# Fitting a nanobody to a cyanobacterial toxin

The starting design is a 124-residue nanobody modelled against a largely helical face of its target, the cytotoxic translational repressor of a toxin-antitoxin stability system from Cyanobacteriota.

Target sequence, possibly a single domain: MKLEVRYARSFLQDLQNLESAAYEQIYKFVFHEFMQFNQIQDLPELHRISADAIFYRFSVDQYLIGIEVTGHIVKFLRVLPKPDI

Starting nanobody: EVQVVESGGGLVQPGGSLRLSCAASGFTFDEYILPMAWYRQAPGNQHERVAIIILDIVIRYRDSVKGRFTISRDNAKNTGYLQMNSLKSEDTAVYYCATGVRRGGSAGDTKDYWGQGTQVTVSS

In silico complex, binder last:
């Protein structure tokens, strides 16, 4: 069964606040390219955030995207710039 | 199956106004966040996105229409709108509404659903 997506209001608020070039890049990934993935394990730089394997983060260019995963449902929670390290 | 139908186009003088409607069917807005976008195409040009709305949160416009056009939606009617004010001759184009539907089990749907377009002509 393919992944099903949801979008939190917080994610949409973050998306609205991006500069135009970043907005277009993240929009394209999340609303178009993400549909090519059959499982979250294939997401770039995927990291588990919680011990119960519900919350994860992954990367798109200079941004981190936080998601909540329950079964085959992926809910986009936040999009934040990668920290300067 | 998801369908979208545009309406509200017409002939108008420069400085005039039109309100385009995008009626969508075959899904319910309550369970999904649906991007709704307006595109336009003038003869000899590629489609360009004019405005996009996602829920009541993401609202973005092409720079050339910002301040003149307003995108909105009525989720109860499954209908999006584009209010076009202060129209200029360069706004002449066929206007298209596009939407992506997200329902469980079909992760591949994006902005695959387009209407046939509605003509907007701005001339003296």
């Amino acid at each position: 069964m393919k992944l099903e997506v949801r979008y939190a209001r917080s994610f949409l608020q973050d998306l609205q606040n991006l500069e135009s070039a970043a907005y277009e890049q993240i929009y394209k990934f999340v609303f178009h390219e993400f549909m090519q993935f059959n499982q979250i394990q294939d997401l770039p730089e995927l990291h588990r955030i919680s011990a119960d394997a519900i919350f994860y983060r992954f990367s798109v260019d200079q941004y981190l995207i936080g998601i909540e995963v329950t079964g085959h449902i992926v809910k986009f929670l936040r999009v934040l710039p990668k920290p300067d390290i | 199956e998801v369908q979208v139908v545009e309406s509200g186009g017409g002939l108008v003088q420069p400085g005039g106004s039109l309100r385009l409607s995008c009626a969508a069917s075959g899904f319910t807005f309550d369970e999904y966040i649906l991007p709704m976008a307006w595109y336009r195409q003038a003869p000899g040009n590629q489609h360009e996105r004019v405005a996009i709305i996602i829920l009541d949160i993401v609202i973005r416009y092409r720079d050339s229409v910002k301040g003149r056009f307003t995108i909105s939606r009525d989720n109860a009617k499954n209908t999006g709108y584009l209010q076009m004010n202060s129209l200029k001759s360069e706004d002449t184009a066929v206007y298209y509404c596009a939407t992506g539907v997200r329902r469980g089990g079909s992760a591949g749907d994006t902005k695959d659903y387009w209407g046939q377009g509605t003509q907007v002509t701005v001339s003296s």

Numbering runs sequentially along each chain, without an antibody scheme. All structures and binding effects here are inferred by computation, not observed.

The binder's CDR2 region makes most of the contact. Its Ile52, Ile54, Leu55, Ile57 and Val58 cover a hydrophobic patch formed by target Leu12, Leu15, Tyr23, Tyr27 and Phe31. Binder Arg49 and Asp56 form salt bridges with target Glu24 and Arg9, respectively. Every mutation is in the binder, and each variant is built on and compared with the baseline, the best design so far.

## Arginine in place of Ser106

Problem: Ser106, in CDR3, has no lasting target contact. Assess whether arginine damages binding.

Solution: It does; predicted binding suffers greatly, and the baseline stays. No reliable pose emerges to explain why.

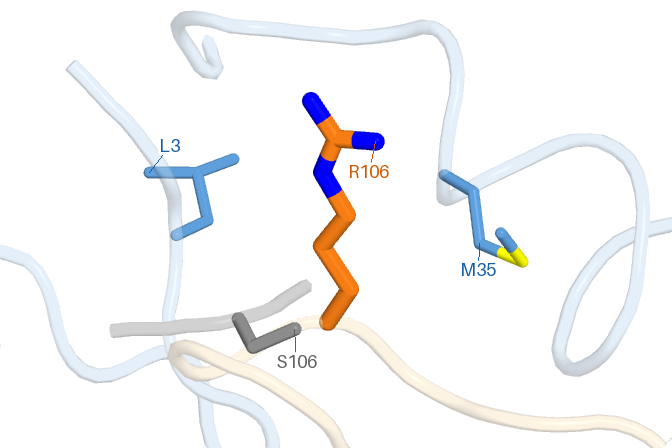
Arginine (orange, new) in place of Ser106 (gray, old), with target Leu3 and Met35 (blue). Here and below, any dashes link polar atoms that lie close in one sampled model; the description keeps to bonds found in a majority of the models.

## Alanine in place of Arg60, lysine in place of Gly108

Problem: In CDR2, Arg60 hydrogen-bonds to the backbone of target Gln16 and Leu18 and rests against target Tyr23. CDR3's Gly108 grazes target Met35. Can this variant out-bind the baseline?

Solution: No, it is predicted to fall far short, with no dependable pose. Alanine cannot supply arginine's side-chain hydrogen bonds, though either mutation could be responsible.

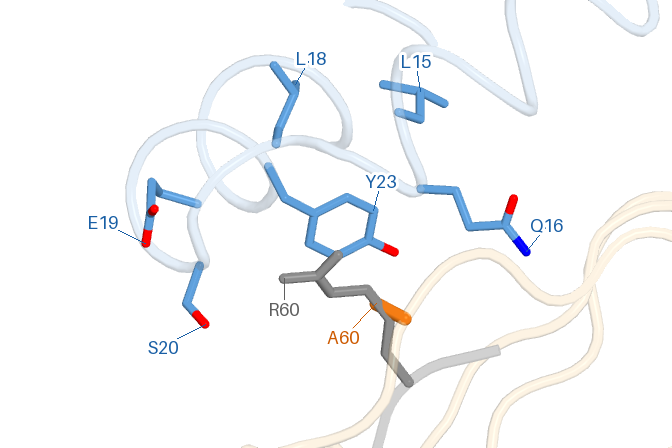
Alanine in place of Arg60, with target Gln16, Leu18 and Tyr23.

## Methionine in place of Ile33

Problem: Ile33, in CDR1, makes no consistent target contact. What does methionine do to the strength of the complex?

Solution: It weakens the modelled complex sharply. The pose is uncertain, and contacts offer no explanation.

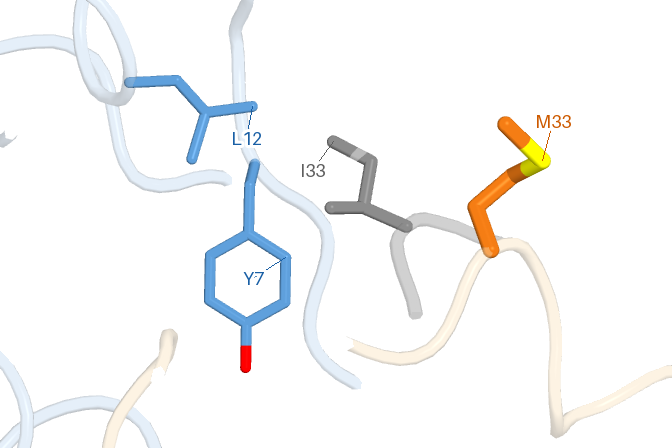
Methionine in place of Ile33, overlaid on the earlier pose with target Tyr7 and Leu12.

## Methionine in place of Glu31, glutamine in place of Arg102, arginine in place of Lys111

Problem: CDR3's Arg102 hydrogen-bonds to the backbone of target Phe31, while binder Glu31 (CDR1) and Lys111 (CDR3) lack steady target partners. Do these mutations compromise binding?

Solution: Yes, predicted binding declines, and the pose is unresolved. Glutamine may be too short to keep the bond, but its effect is not isolated.

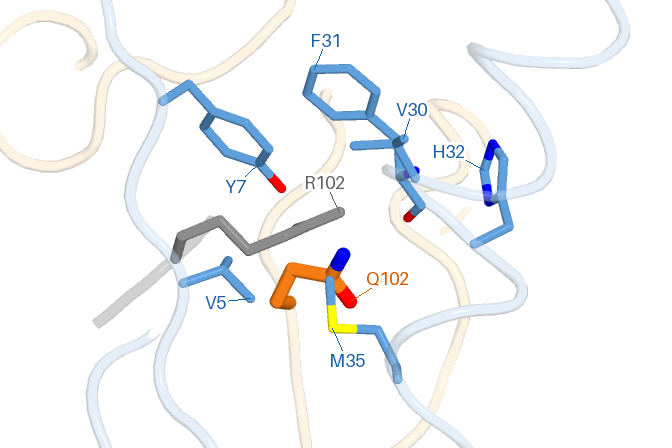
Glutamine in place of Arg102, overlaid on the earlier pose with target Tyr7 and Phe31.

## Arginine in place of Asp56, glycine in place of Arg60, glutamate in place of Asp109

Problem: In CDR2, Asp56 pairs with target Arg9, and Arg60 holds target Gln16, Leu18 and Tyr23. CDR3's Asp109 has no regular contact. Do these mutations make association less stable?

Solution: Yes, computed association becomes much less stable, with no trustworthy pose. Repulsion from target Arg9 and the loss of Arg60's bonds are both plausible causes.

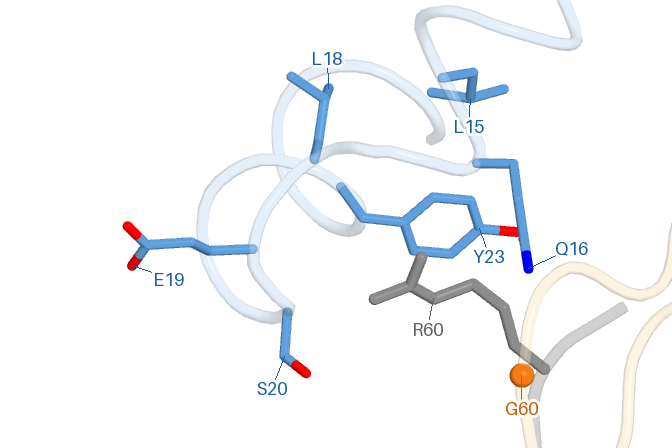
Glycine in place of Arg60, overlaid on the earlier pose with target Gln16, Leu18 and Tyr23.

## Asparagine in place of Gly104

Problem: Gly104, in CDR3, only brushes target Glu4. Assess whether asparagine damages binding.

Solution: It doesn't; predicted binding improves, and this variant becomes the baseline. Asn104 lies against target Arg6, probably supplying contact surface that glycine lacks.

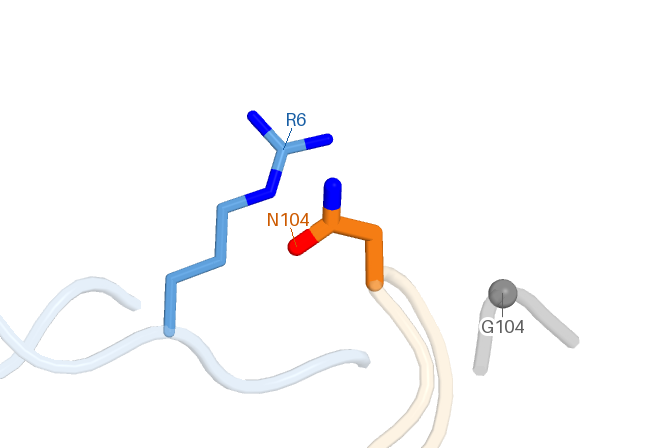
Asparagine in place of Gly104, with target Arg6 and the old binder overlaid on the new pose.

## Glycine in place of Arg60

Problem: Arg60 still bonds to the backbone of target Gln16 and Leu18 and leans on target Tyr23. Can a variant with only this mutation out-bind the baseline?

Solution: No, it falls far short in the prediction and finds no convincing pose. With the mutation isolated, Arg60 looks like an anchor, its long side chain donating hydrogen bonds to backbone carbonyls.

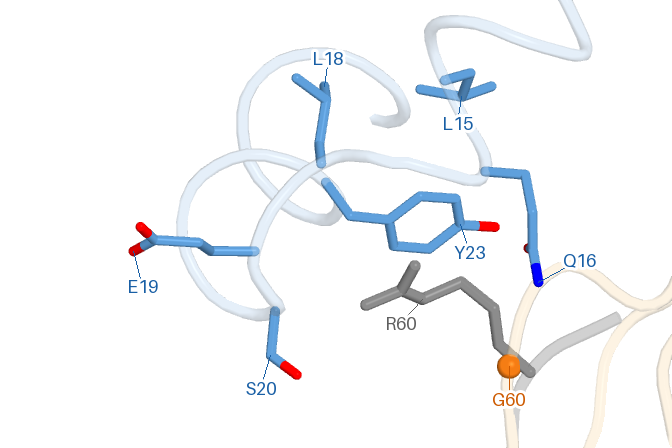
Glycine in place of Arg60, overlaid on the earlier pose with target Gln16, Leu18 and Tyr23.

## Phenylalanine in place of Arg102, serine in place of Ala107

Problem: In this baseline's CDR3, Arg102 skims target Tyr7 and Phe31, and Ala107 skims target Leu3, Glu4, Val5 and Met35. What do these mutations do to the strength of the complex?

Solution: They are predicted to weaken it. Phe102 meets target Tyr7, Phe31 and Met35 and bonds backbone to backbone with target Val5, while Ser107 grazes target His32. The pose shifts, adding contacts with target Arg6 and Arg9 but breaking binder Arg49's salt bridge and the packing of binder Pro35 and Ile52. Those losses may outweigh the gains.

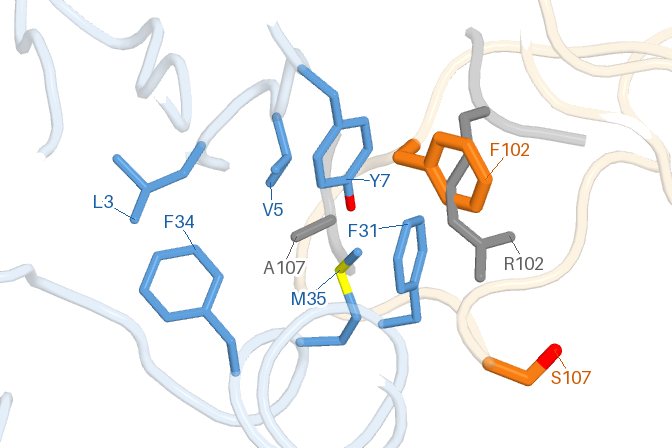
Phenylalanine in place of Arg102 and serine in place of Ala107, with target Val5, Tyr7, Phe31 and Met35.

## Glutamine in place of Arg60, histidine in place of Gly108

Problem: Arg60 engages target Gln16, Leu18 and Tyr23, while Gly108 now has no persistent contact. Does this pair compromise binding?

Solution: Yes, predicted binding drops steeply, leaving no clear pose. Glutamine can donate hydrogen bonds but may lack the necessary reach and charge. Histidine could also contribute.

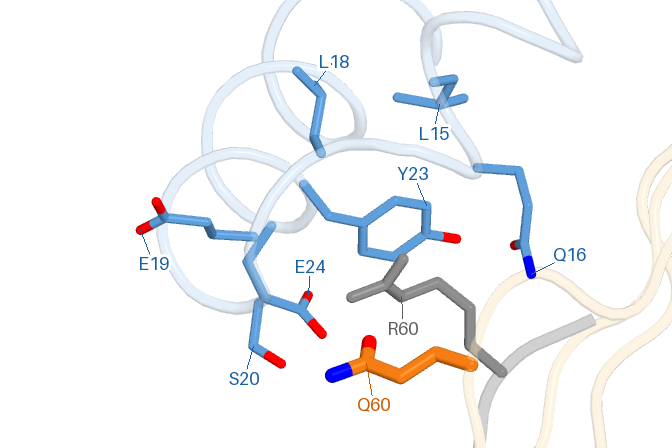
Glutamine in place of Arg60, overlaid on the earlier pose with target Gln16, Leu18 and Tyr23.

## Leucine in place of Pro35

Problem: Pro35, in CDR1, sits against target Phe31. Does leucine make association less stable?

Solution: Yes, modelled association becomes less stable. Leu35 contacts target Tyr27 instead, and binder Ala107 reaches target Lys2. The cost may lie in CDR2, where Ile54 leaves target Leu12 and Asp56 loses its salt bridge.

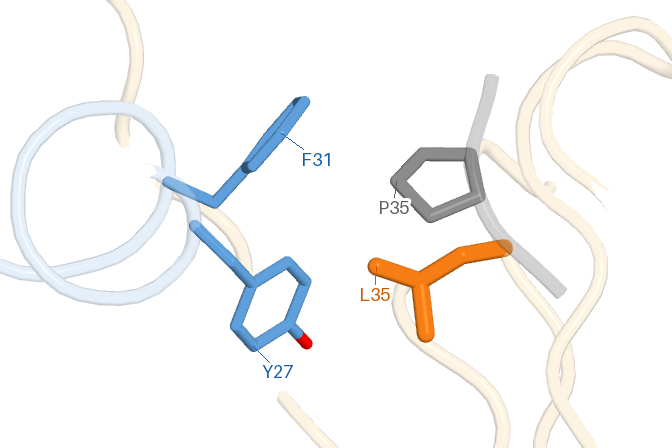
Leucine in place of Pro35, with target Tyr27 and Phe31.

## Leucine in place of Pro35, leucine in place of Gly100, arginine in place of Ser106

Problem: Pro35 touches target Phe31. In CDR3, Gly100 has no stable contact, and Ser106 brushes target Lys2 through Val5. Assess whether this combination damages binding.

Solution: It doesn't; predicted binding improves, and all three mutations enter the baseline. Leu35 spans target Tyr27 and Phe31, Leu100 meets target His32, and Arg106 only skims target Lys2 through Glu4. Binder Ala107 gains target Met35, although CDR2 gives up contacts with target Arg9, Leu12 and Gln13.

Leucines lying against aromatic rings plausibly repay those losses. Two of these mutations fared poorly alone, so context seems to matter, but Leu100 is never isolated and cannot take sole credit.

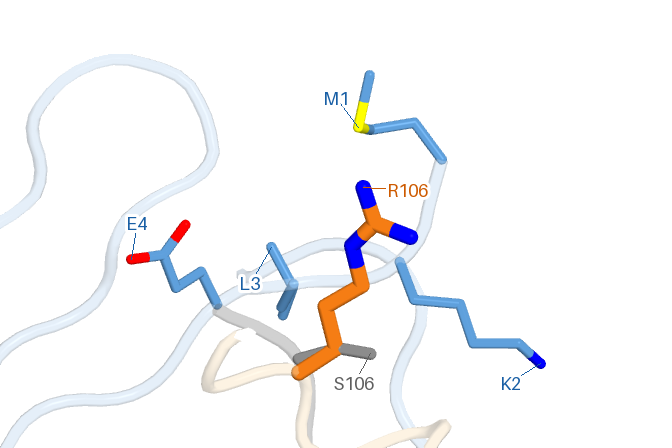
Arginine in place of Ser106, with target Lys2, Leu3 and Glu4.

## Alanine in place of Gly108, glutamate in place of Asp112

Problem: In CDR3, Gly108 now grazes target Lys2 and Met35, and Asp112 grazes target His32. Can this variant out-bind the baseline?

Solution: Yes, it is predicted to, and both mutations carry forward. Ala108 rests on target Lys2, Glu112 remains marginal at target His32, and binder Val58 leaves target Tyr23. Alanine may add packing and steady the loop, though the two effects cannot be separated.

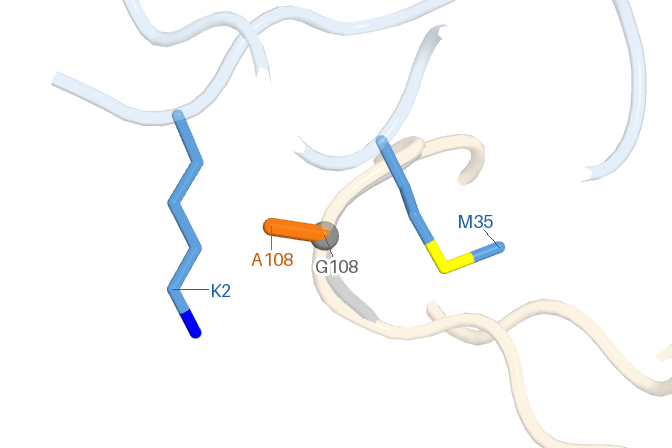
Alanine in place of Gly108, with target Lys2 and Met35.

## Glycine in place of Leu35, threonine in place of Ile59

Problem: Leu35 covers target Tyr27 and Phe31, and CDR2's Ile59 bonds through its backbone to target Gln16. What do these mutations do to the strength of the complex?

Solution: They weaken the computed complex greatly. Thr59 keeps the bond, but Gly35 makes no lasting contact, and binder Leu34 and Leu100 lose target Tyr7 and His32, respectively. Lost hydrophobic packing is the likelier cause, though unproven.

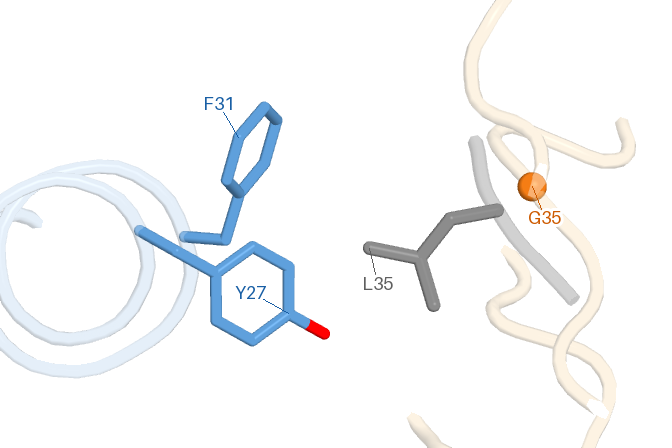
Glycine in place of Leu35, with target Tyr27 and Phe31.

## Glycine in place of Ala107

Problem: Ala107 now shares a backbone hydrogen bond with target Leu3 and nestles against target Phe34 and Met35. Does glycine compromise binding?

Solution: Yes, expected binding weakens. Gly107 merely brushes target Lys2 through Glu4. Binder Ala108 takes over the bond to target Leu3, while binder Gly105 loses its bond to target Val5. Alanine's methyl group probably holds the loop in register.

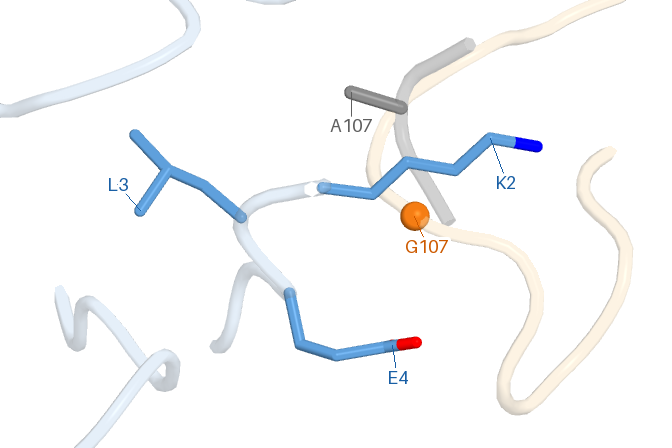
Glycine in place of Ala107, with target Lys2, Leu3 and Glu4 and the old binder overlaid on the new pose.

## Leucine in place of Arg102

Problem: Arg102 now hydrogen-bonds to target Tyr7. Does leucine make association less stable?

Solution: Yes, predicted association becomes far less stable. Leu102 touches target Val5, but its side chain cannot hydrogen-bond, and binder Leu100 and Asp109 lose packing against target His32 and Lys2, respectively. Arginine's long, polar reach may organize CDR3, which also fits the glutamine and phenylalanine variants.

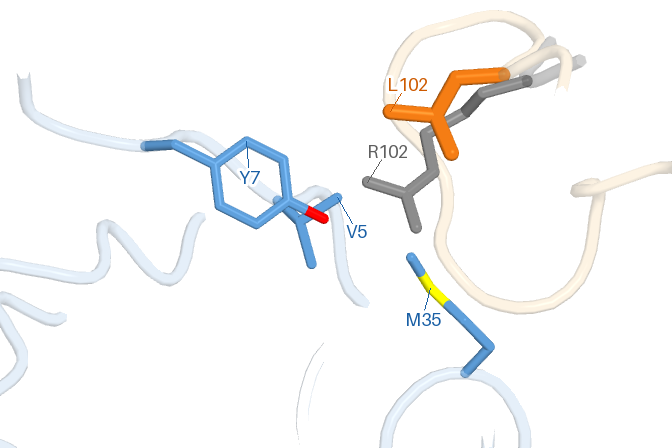
Leucine in place of Arg102, with target Val5, Tyr7 and Met35.

## Tryptophan in place of Ile54, lysine in place of Gly105

Problem: CDR2's Ile54 lies against target Tyr27 and Phe31, and CDR3's Gly105 bonds backbone to backbone with target Val5. Assess whether these mutations damage binding.

Solution: They do; predicted binding suffers badly, and no reliable pose remains. Either larger side chain might crowd a close-fitting site.

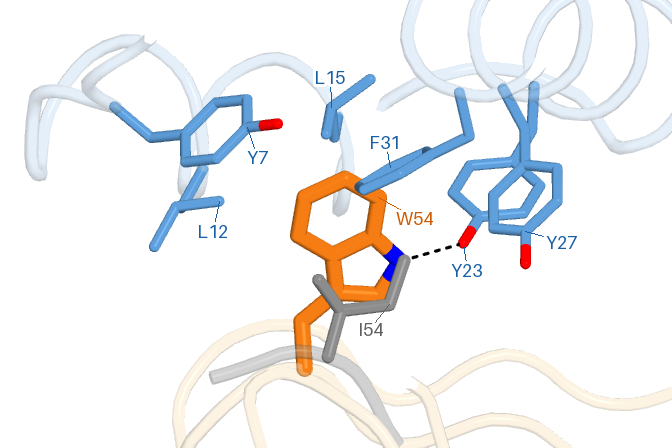
Tryptophan in place of Ile54, with target Leu12, Tyr27 and Phe31.

## The resulting design

The best design overall is: EVQVVESGGGLVQPGGSLRLSCAASGFTFDEYILLMAWYRQAPGNQHERVAIIILDIVIRYRDSVKGRFTISRDNAKNTGYLQMNSLKSEDTAVYYCATLVRRNGRAADTKEYWGQGTQVTVSS

It carries Leu35, Leu100, Asn104, Arg106, Ala108 and Glu112, and is predicted to bind far better than the start, with a confidently modelled interface. Neither Asn104 nor Glu112 is among its firm contacts.

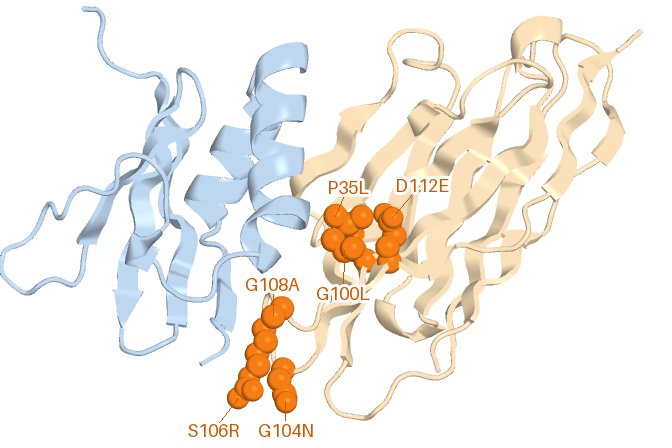
The final complex, with the target pale blue, the binder pale orange and mutated side chains as orange spheres.

## What this target wants

The predictions favor aliphatic side chains at binder positions 34, 35, 52, 54 and 100 over target Tyr7, Tyr27, Phe31 and His32, and at 55, 57 and 58 around target Leu12. They favor arginine at binder position 60, for the backbone of target Gln16 and Leu18, and at 102, for target Tyr7. The framework's Arg49 keeps its salt bridge to target Glu24, whereas binder Asp56's bridge appears dispensable.

In CDR3, the favored loop pairs the backbones of small Gly105 and Ala107 with target Val5 and Leu3, tucks the alanine methyl against target Phe34 and Met35, and gathers binder Arg106, Ala108 and Asp109 around target Lys2. The predictions argue against replacing binder Arg60 or Arg102 or trimming Ala107 to glycine. On the weaker evidence of paired mutations, they also discourage glycine at binder position 35 and added bulk at 54 and 105.